# Editing a minibinder against a D-Ala-D-Ala carboxypeptidase family metallohydrolase

The binder covered a surface made of parts of two helices and their neighbouring loops on the target, a D-Ala-D-Ala carboxypeptidase family metallohydrolase from Pseudomonadota. All structures and outcomes here were computed, with no laboratory measurement of affinity behind them.

Target sequence: MSERISPHFRRGEFACSCGCGFDTVDHGTLEILEATREHFGVPVTVTSGCRCPEYNARIGGAAHSQHKVSRAADIQVKGVDPDEVHDWIDANFPFVSLGRYDTFTHVDTRSDGPARWDG

Starting design, a helical minibinder of 86 residues: RAERRIARYMLRHFIRAFIRMVARRDPRYRKSAANFLRAVARLARKHPKLARRLRRYIRLIRSGRISRRDIRGLEKLLRAIKRALR

Here is the predicted structure of the unmutated complex.
């Protein structure tokens, strides 16, 4: 089992899907995810954490994706509409960057934010 | 607990982003910006002169009457609090 890095998350949950081993996560991003988990009281799934440059390019990710620098996570909250997750983070931590998507919420801690977009 | 950890993280890394958000003067974020500064004041409770100075900025944010000069002052105050909490 991968190392537990916070009360509700292990390092392996952030690993690049290609299997290369890239699995770091920005401390601030992790804190937002912990706050989200504590607020909703149900499991949070990281559907995409780290993406190495090759994998990011292969799946059509943005050249400057924050997933490439360990600052981003795409998440789903069990039984909670992605819009509700997005709106809660927006209201409580408006200084982070958020992308609104149909099936998940993108959150990242980019230094030049806060950014908002619809996917 | 999470609120305190996030406030500490913001002071460490996100003062400019917070200031950019305040500078937009978007009414949708007045409550959350004010709540965040209250969390910072709680972190700085052992530095009461600095914590007390945040109250003015909280009022200005909530009323929407925050000027460019006020925003510069808030940034300097947040950086002073960051230094004091090291």
């Amino acid at each position: 089992m991968s190392e537990r890095i916070s009360p509700h998350f292990r390092r392996g949950e952030f690993a690049c899907s290609c299997g290369c081993g890239f699995d770091t996560v920005d401390h601030g991003t992790l804190e937002i995810l912990e706050a989200t988990r504590e607020h909703f009281g149900v499991p949070v799934t990281v559907t995409s954490g780290c993406r190495c440059p090759e994998y990011n390019a292969r799946i059509g990710g943005a050249a400057h994706s924050q997933h490439k620098v360990s600052r981003a996570a795409d998440i789903q909250v069990k039984g909670v509409d992605p819009d509700e997750v997005h709106d809660w983070i927006d209201a409580n931590f408006p200084f982070v960057s958020l992308g609104r998507y149909d099936t998940f919420t993108h959150v990242d801690t980019r230094s030049d934010g806060p950014a908002r977009w619809d996917g | 607990r999470a609120e305190r950890r996030i406030a500490r993280y913001m002071l460490r890394h996100f003062i400019r982003a917070f200031i950019r958000m305040v500078a937009r003067r978007d009414p949708r974020y007045r409550k959350s910006a004010a709540n965040f500064l209250r969390a910072v004041a709680r972190l700085a409770r052992k530095h009461p002169k600095l914590a007390r100075r945040l109250r003015r900025y909280i009022r200005l944010i909530r009323s929407g009457r925050i000027s460019r000069r006020d925003i510069r002052g808030l940034e300097k105050l947040l950086r002073a609090i960051k230094r004091a909490l090291r």

At the start, binder helix 1 lay along target H27, G28, E31 and A35 and reached F95. Helix 2 met the target loop from S111 to P114, and helix 3 lay over target D90 to F95.

## Trial 1: A2R

A2R raised predicted affinity far above that of the starting design and gave the current lead. The alanine in helix 1 had touched only target A35. Arginine kept that contact and formed salt bridges with target E31, E34 and E38. Its long, positively charged side chain probably suited this row of glutamates on one face of a helix.

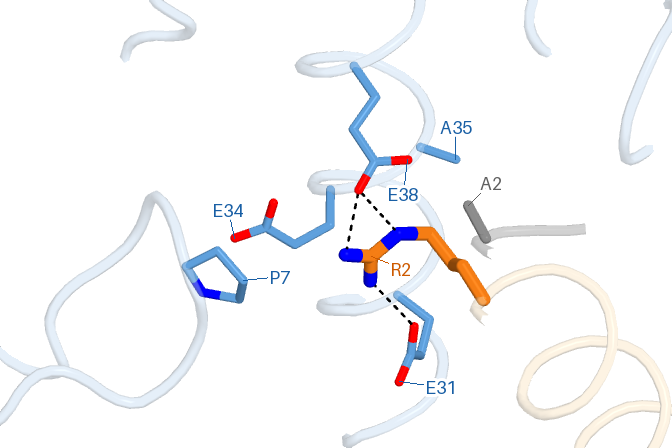
A2R beside target E31, E34, A35 and E38, with the old side chain gray, the new one orange and target residues blue. Dashes in these pictures mark polar contacts in a single prediction; the text counts only contacts that most of the models share.

## Trial 2: F14N

F14N left predicted affinity about the same, so the current lead stood. In the binder's first loop, phenylalanine had rested against target F95 and T109. Asparagine instead hydrogen-bonded to the backbone of target T109 and R110, apparently an even exchange of nonpolar packing for polar contacts.

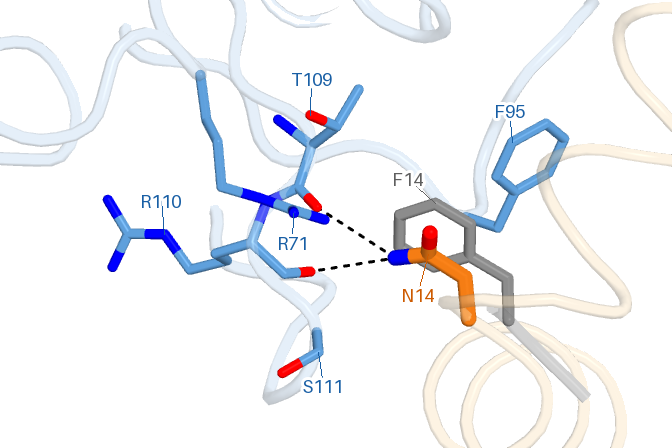
F14N with target R71, F95, T109, R110 and S111.

## Trial 3: M10T+F18M

M10T+F18M outperformed the current lead in silico and replaced it. Threonine in helix 1 kept the contact with target F95. In helix 2, where phenylalanine had only grazed F95, methionine lay against both P94 and F95. Binder I6, Y9 and A17 also reached F95, although binder F36 lost it. The smaller side chains may have let the helices settle around that ring, but neither edit was tested alone.

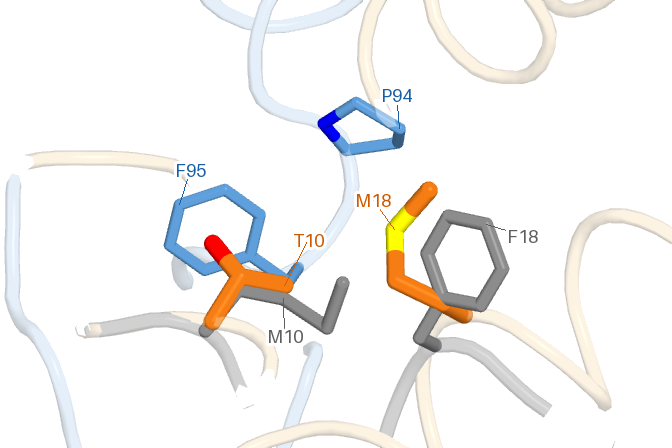
M10T+F18M with target P94 and F95.

## Trial 4: Y9F+M18F

With Y9F+M18F, predicted affinity was far lower than for the current lead. Binder Y9, in helix 1, had hydrogen-bonded to target D26 while touching H27, G28, F95 and T109. The variant could not be placed reliably, so its contacts were unknown. Loss of the tyrosine hydroxyl was a plausible cause, since earlier designs had docked with F18, though the pairing left this unproven.

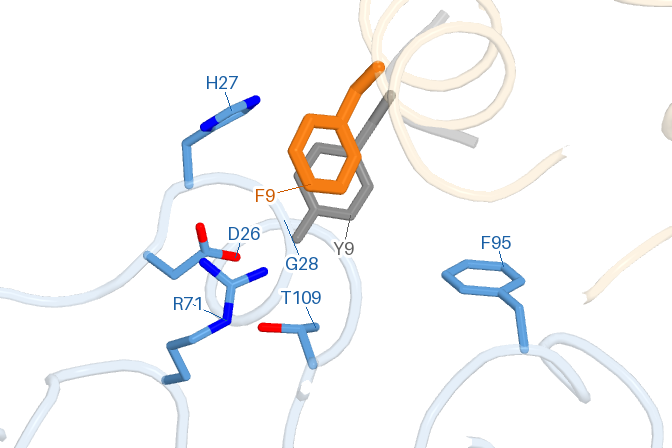
Y9F laid onto the earlier design's pose, near target D26, H27, R71 and T109.

## Trial 5: T10F+R28K

T10F+R28K underperformed by a wide margin in silico and was dropped. Lysine in helix 3 preserved the arginine's salt bridge with target D90. Phenylalanine at position 10, however, found no stable partner where threonine had touched target F95, and binder I6 and Y9 lost F95 too. In these surroundings, the added ring may have disturbed the packing of helix 1.

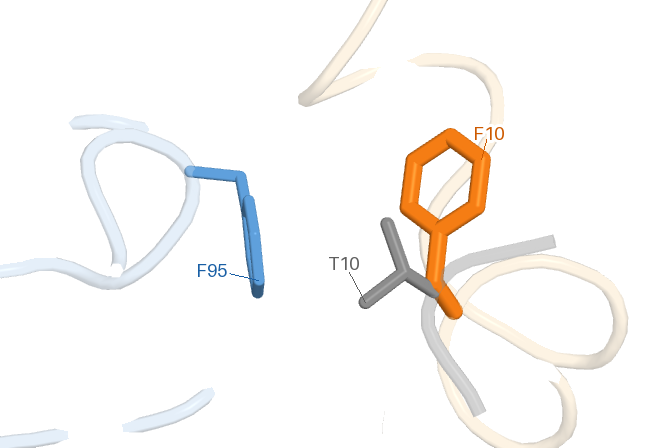
T10F next to target F95.

## Trial 6: R5E+Y9D+R12E

Predicted affinity fell steeply with R5E+Y9D+R12E, and the current lead stayed. Binder R5 had formed a salt bridge with target E31 and Y9 a hydrogen bond with target D26, while binder R12 had no lasting contact. No dependable model of the new complex emerged. The added acids probably made helix 1 repel this acidic surface, and the tyrosine ring was lost as well.

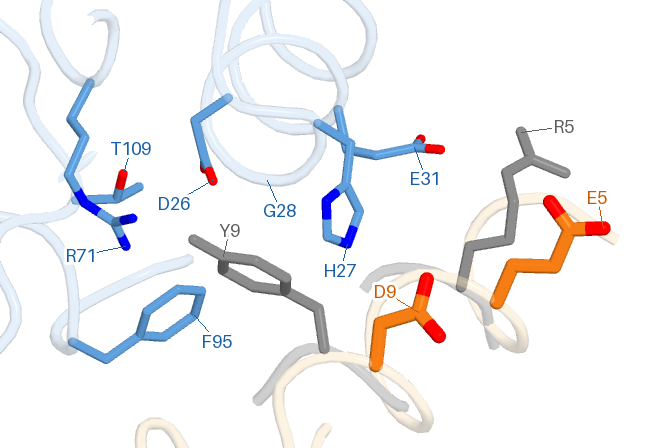
R5E and Y9D overlaid on the earlier design's pose, with target D26, E31, R71 and F95.

## Trial 7: R2K+I6Y+T10F

R2K+I6Y+T10F was discarded after greatly underperforming the current lead in silico. Lysine only brushed target E38 and H39, losing the arginine's salt bridges despite having the same charge. Binder I6 had nestled among target E31, I32, F93 and F95, whereas tyrosine touched A35 and F93 and hydrogen-bonded to the A35 backbone. Binder F10 met target I32 and V96. The binder shifted, perhaps to accommodate the new rings, and its Y9 lost the bond to target D26.

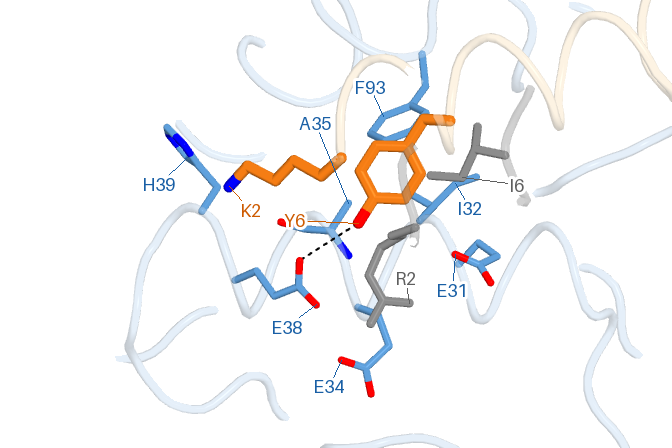
R2K and I6Y among target E31, A35, E38, H39 and F93.

## Trial 8: Y9F+T10F

Y9F+T10F gave much lower predicted affinity and was not kept. Binder F9 still touched target H27 and G28 but lacked the hydrogen bond to D26 and the contacts with F95 and T109. Binder F10 reached target I32 and F95, while binder I6 and A17 came away from F95. The missing hydroxyl, crowding around F95 or both could have been responsible.

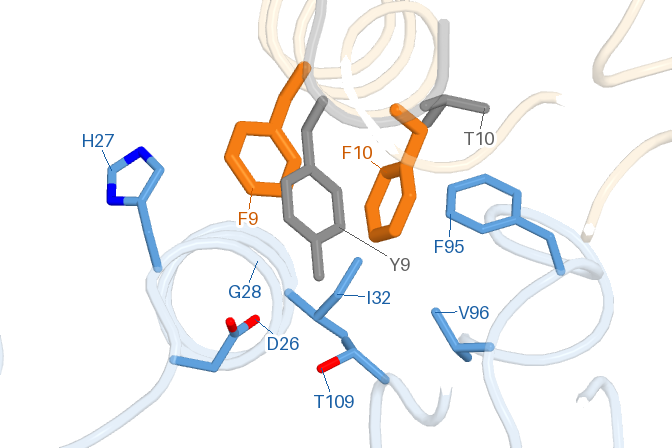
Y9F+T10F with target D26, H27, G28, I32, F95 and T109.

## Trial 9: Y9F+D26A

In silico, Y9F+D26A heavily underperformed the current lead, which was retained. The binder's own D26, a loop residue, had made no consistent contact with the target, and the variant's position was too uncertain to interpret. Suspicion therefore fell on the lost bond between binder Y9 and target D26, although an effect on the binder's loop could not be excluded.

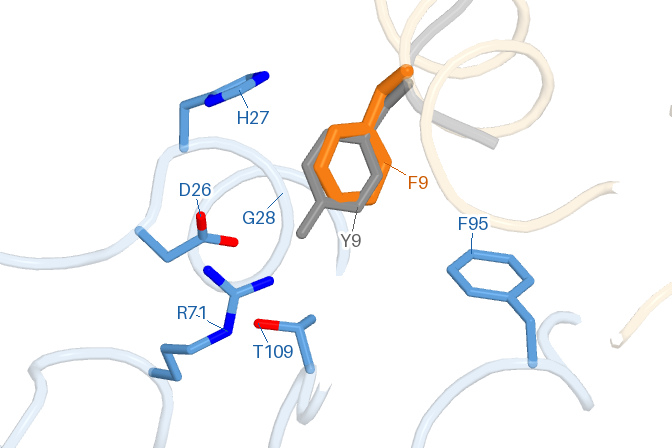
Y9F superimposed on the earlier design's pose, beside target D26, G28, R71 and T109.

## Trial 10: T10F+S32A

For T10F+S32A, predicted affinity was far lower, and neither edit was carried forward. Binder F10 contacted target I32, F95 and V96, but binder Y9, F14 and A17 all lost F95. In helix 3, alanine touched target P94, giving up serine's contact with N92 and its hydrogen bond to the A91 backbone. The larger residue at position 10 seemed to gain contacts at its neighbours' expense, and the lost bond may have added to the cost.

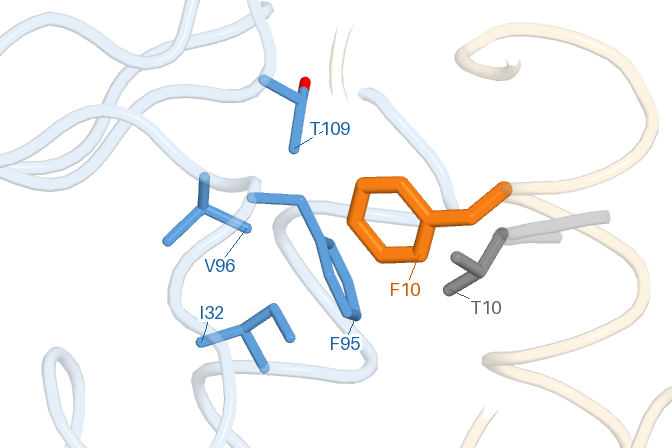
T10F among target I32, F95, V96 and T109.

## Trial 11: T10F+F14N+M18F

T10F+F14N+M18F gave higher predicted affinity and became the current lead. Binder F10 lay against target F95 and V96, and binder F18 kept F95 but not P94. Asparagine at position 14 left F95, hydrogen-bonded to the backbone of target T109 and R110, and touched S111.

F14N alone had been neutral, and T10F had appeared only in poor variants, all of which carried F14 and M18. Removing the ring at position 14 may have made room for one at position 10, but the gain could be assigned only to the combination.

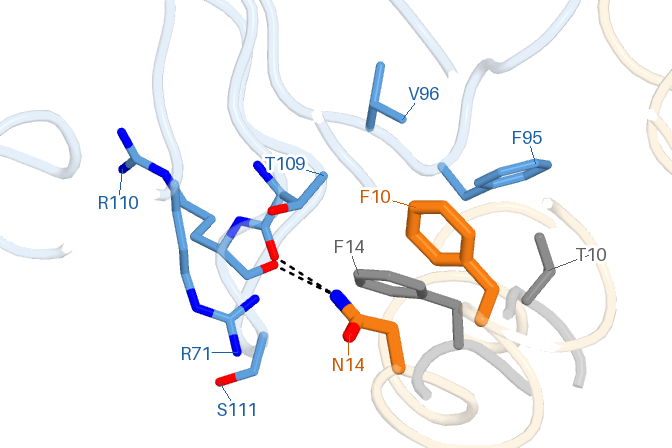
T10F and F14N with target F95, V96, T109, R110 and S111.

## Trial 12: R2E

R2E sharply lowered predicted affinity and was rejected. Glutamate still touched target A35 and E38, but the salt bridges to E31 and E38 were gone, and its negative charge sat close to that of E38. Together with A2R, this single edit suggested that charge mattered more than simple contact at this position.

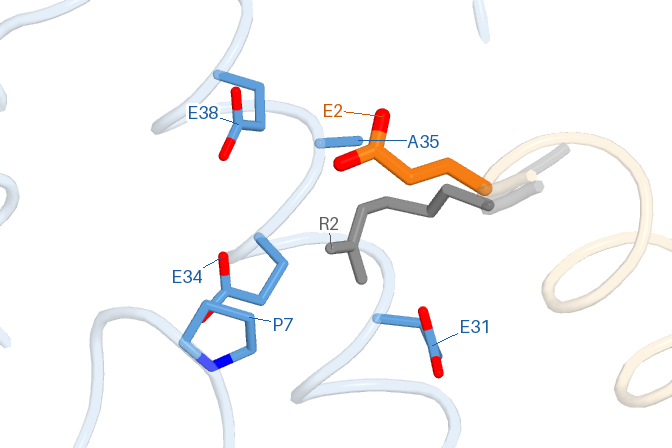
R2E facing target E31, E34, A35 and E38.

## Trial 13: I6V+M21L

I6V+M21L underperformed in silico, leaving the current lead in place. Valine touched the same target residues as isoleucine (E31, I32, F93 and F95), and leucine in helix 2 kept methionine's contacts with target P94 and F95. Only the packing of binder R2 against target E38 was lost, so the contacts did little to explain the result. A looser fit of the shorter side chains was one possibility.

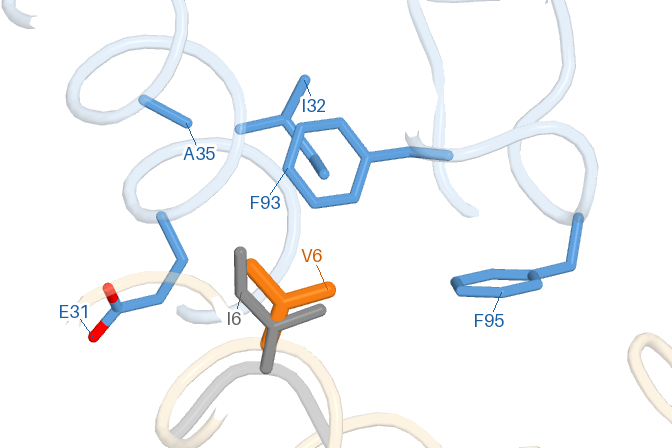
I6V with target E31, I32, A35, F93 and F95.

## Trial 14: Y29F+S32L

Predicted affinity was much lower after Y29F+S32L, and the pair was set aside. In helix 3, Y29 had hydrogen-bonded to target D90 and S32 to the backbone of target A91, with both touching P94. The variant had no trustworthy placement. Both hydroxyls were gone, and leucine may have been too bulky for the serine's site, but these effects could not be separated.

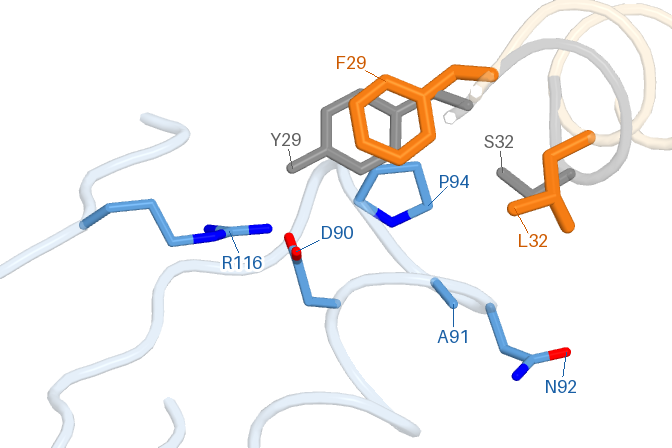
Y29F+S32L near target D90, A91, N92, P94 and R116.

## Trial 15: F10M+F36W

F10M+F36W outperformed the current lead in silico, and both edits were carried forward. In helix 3, phenylalanine had touched only target F95. Tryptophan covered F93 as well and hydrogen-bonded to the backbone of target N92, which its ring NH allows and a phenyl ring does not. Methionine at position 10 kept target F95 and released V96. The tryptophan's new contacts offered one explanation, though the more flexible methionine may also have helped.

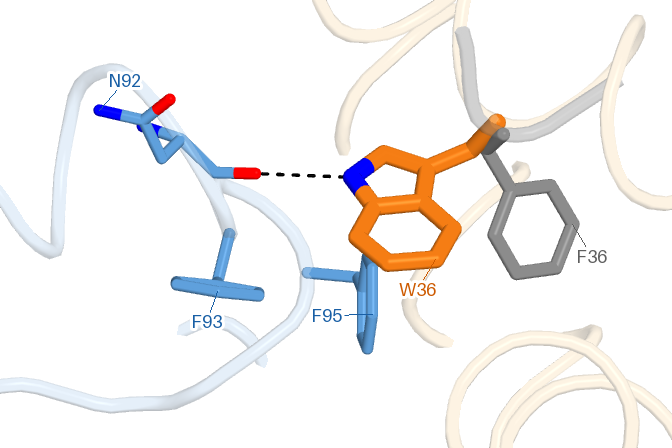
F36W beside target N92, F93 and F95.

## Trial 16: I6K+Y29K

I6K+Y29K put predicted affinity far below that of the current lead and was not adopted. Binder I6 had sat against target E31, I32 and F93, while binder Y29 had bonded to target D90 and leaned on P94. The variant settled into no reliable arrangement. Although acids lay near both sites, lysine probably could not replace the nonpolar packing, and burying its charge would have been costly.

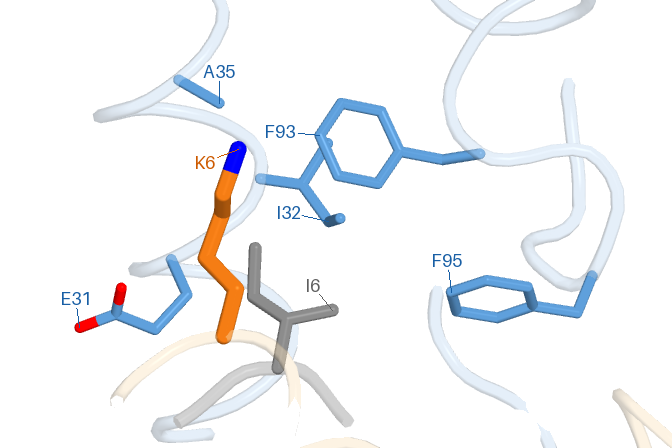
I6K with target E31, I32, A35, F93 and F95.

## The final design

The best design came from trial 15, with far higher predicted affinity than the start and a confidently modelled interface. Its net change was A2R+F14N+F36W, as positions 10 and 18 had returned to their original residues.

Final sequence: RRERRIARYMLRHNIRAFIRMVARRDPRYRKSAANWLRAVARLARKHPKLARRLRRYIRLIRSGRISRRDIRGLEKLLRAIKRALR

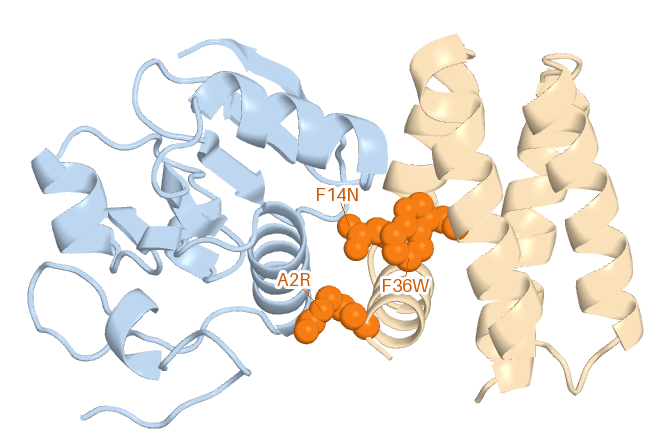
The whole final complex, with the target pale blue, the binder pale orange and side chains that differ from the start as orange spheres.

## What this target wants from a binder

Opposite target E31, E34 and E38, the predictions favored arginine at binder position 2, the choice best supported by single edits, with binder R5 also pairing with E31. They favored keeping tyrosine at position 9, which in the final model hydrogen-bonded to target D26, R71 and T109. Every variant lacking it fared far worse, although each carried other edits too.

Around target I32, F93, P94 and F95, the predictions favored a fitted set of nonpolar binder side chains: I6, M10, F18, M21 and W36. The suitable size at position 10 appeared to depend on its neighbours. At the rim, they favored polar partners, with binder N14 and S32 bonding to the target backbone and binder R28 and Y29 engaging target D90.

The predictions disfavored acids facing the glutamate row, and combinations that put lysine or tyrosine at position 6, removed the hydroxyls at positions 29 and 32, or introduced F10 while F14 and M18 remained.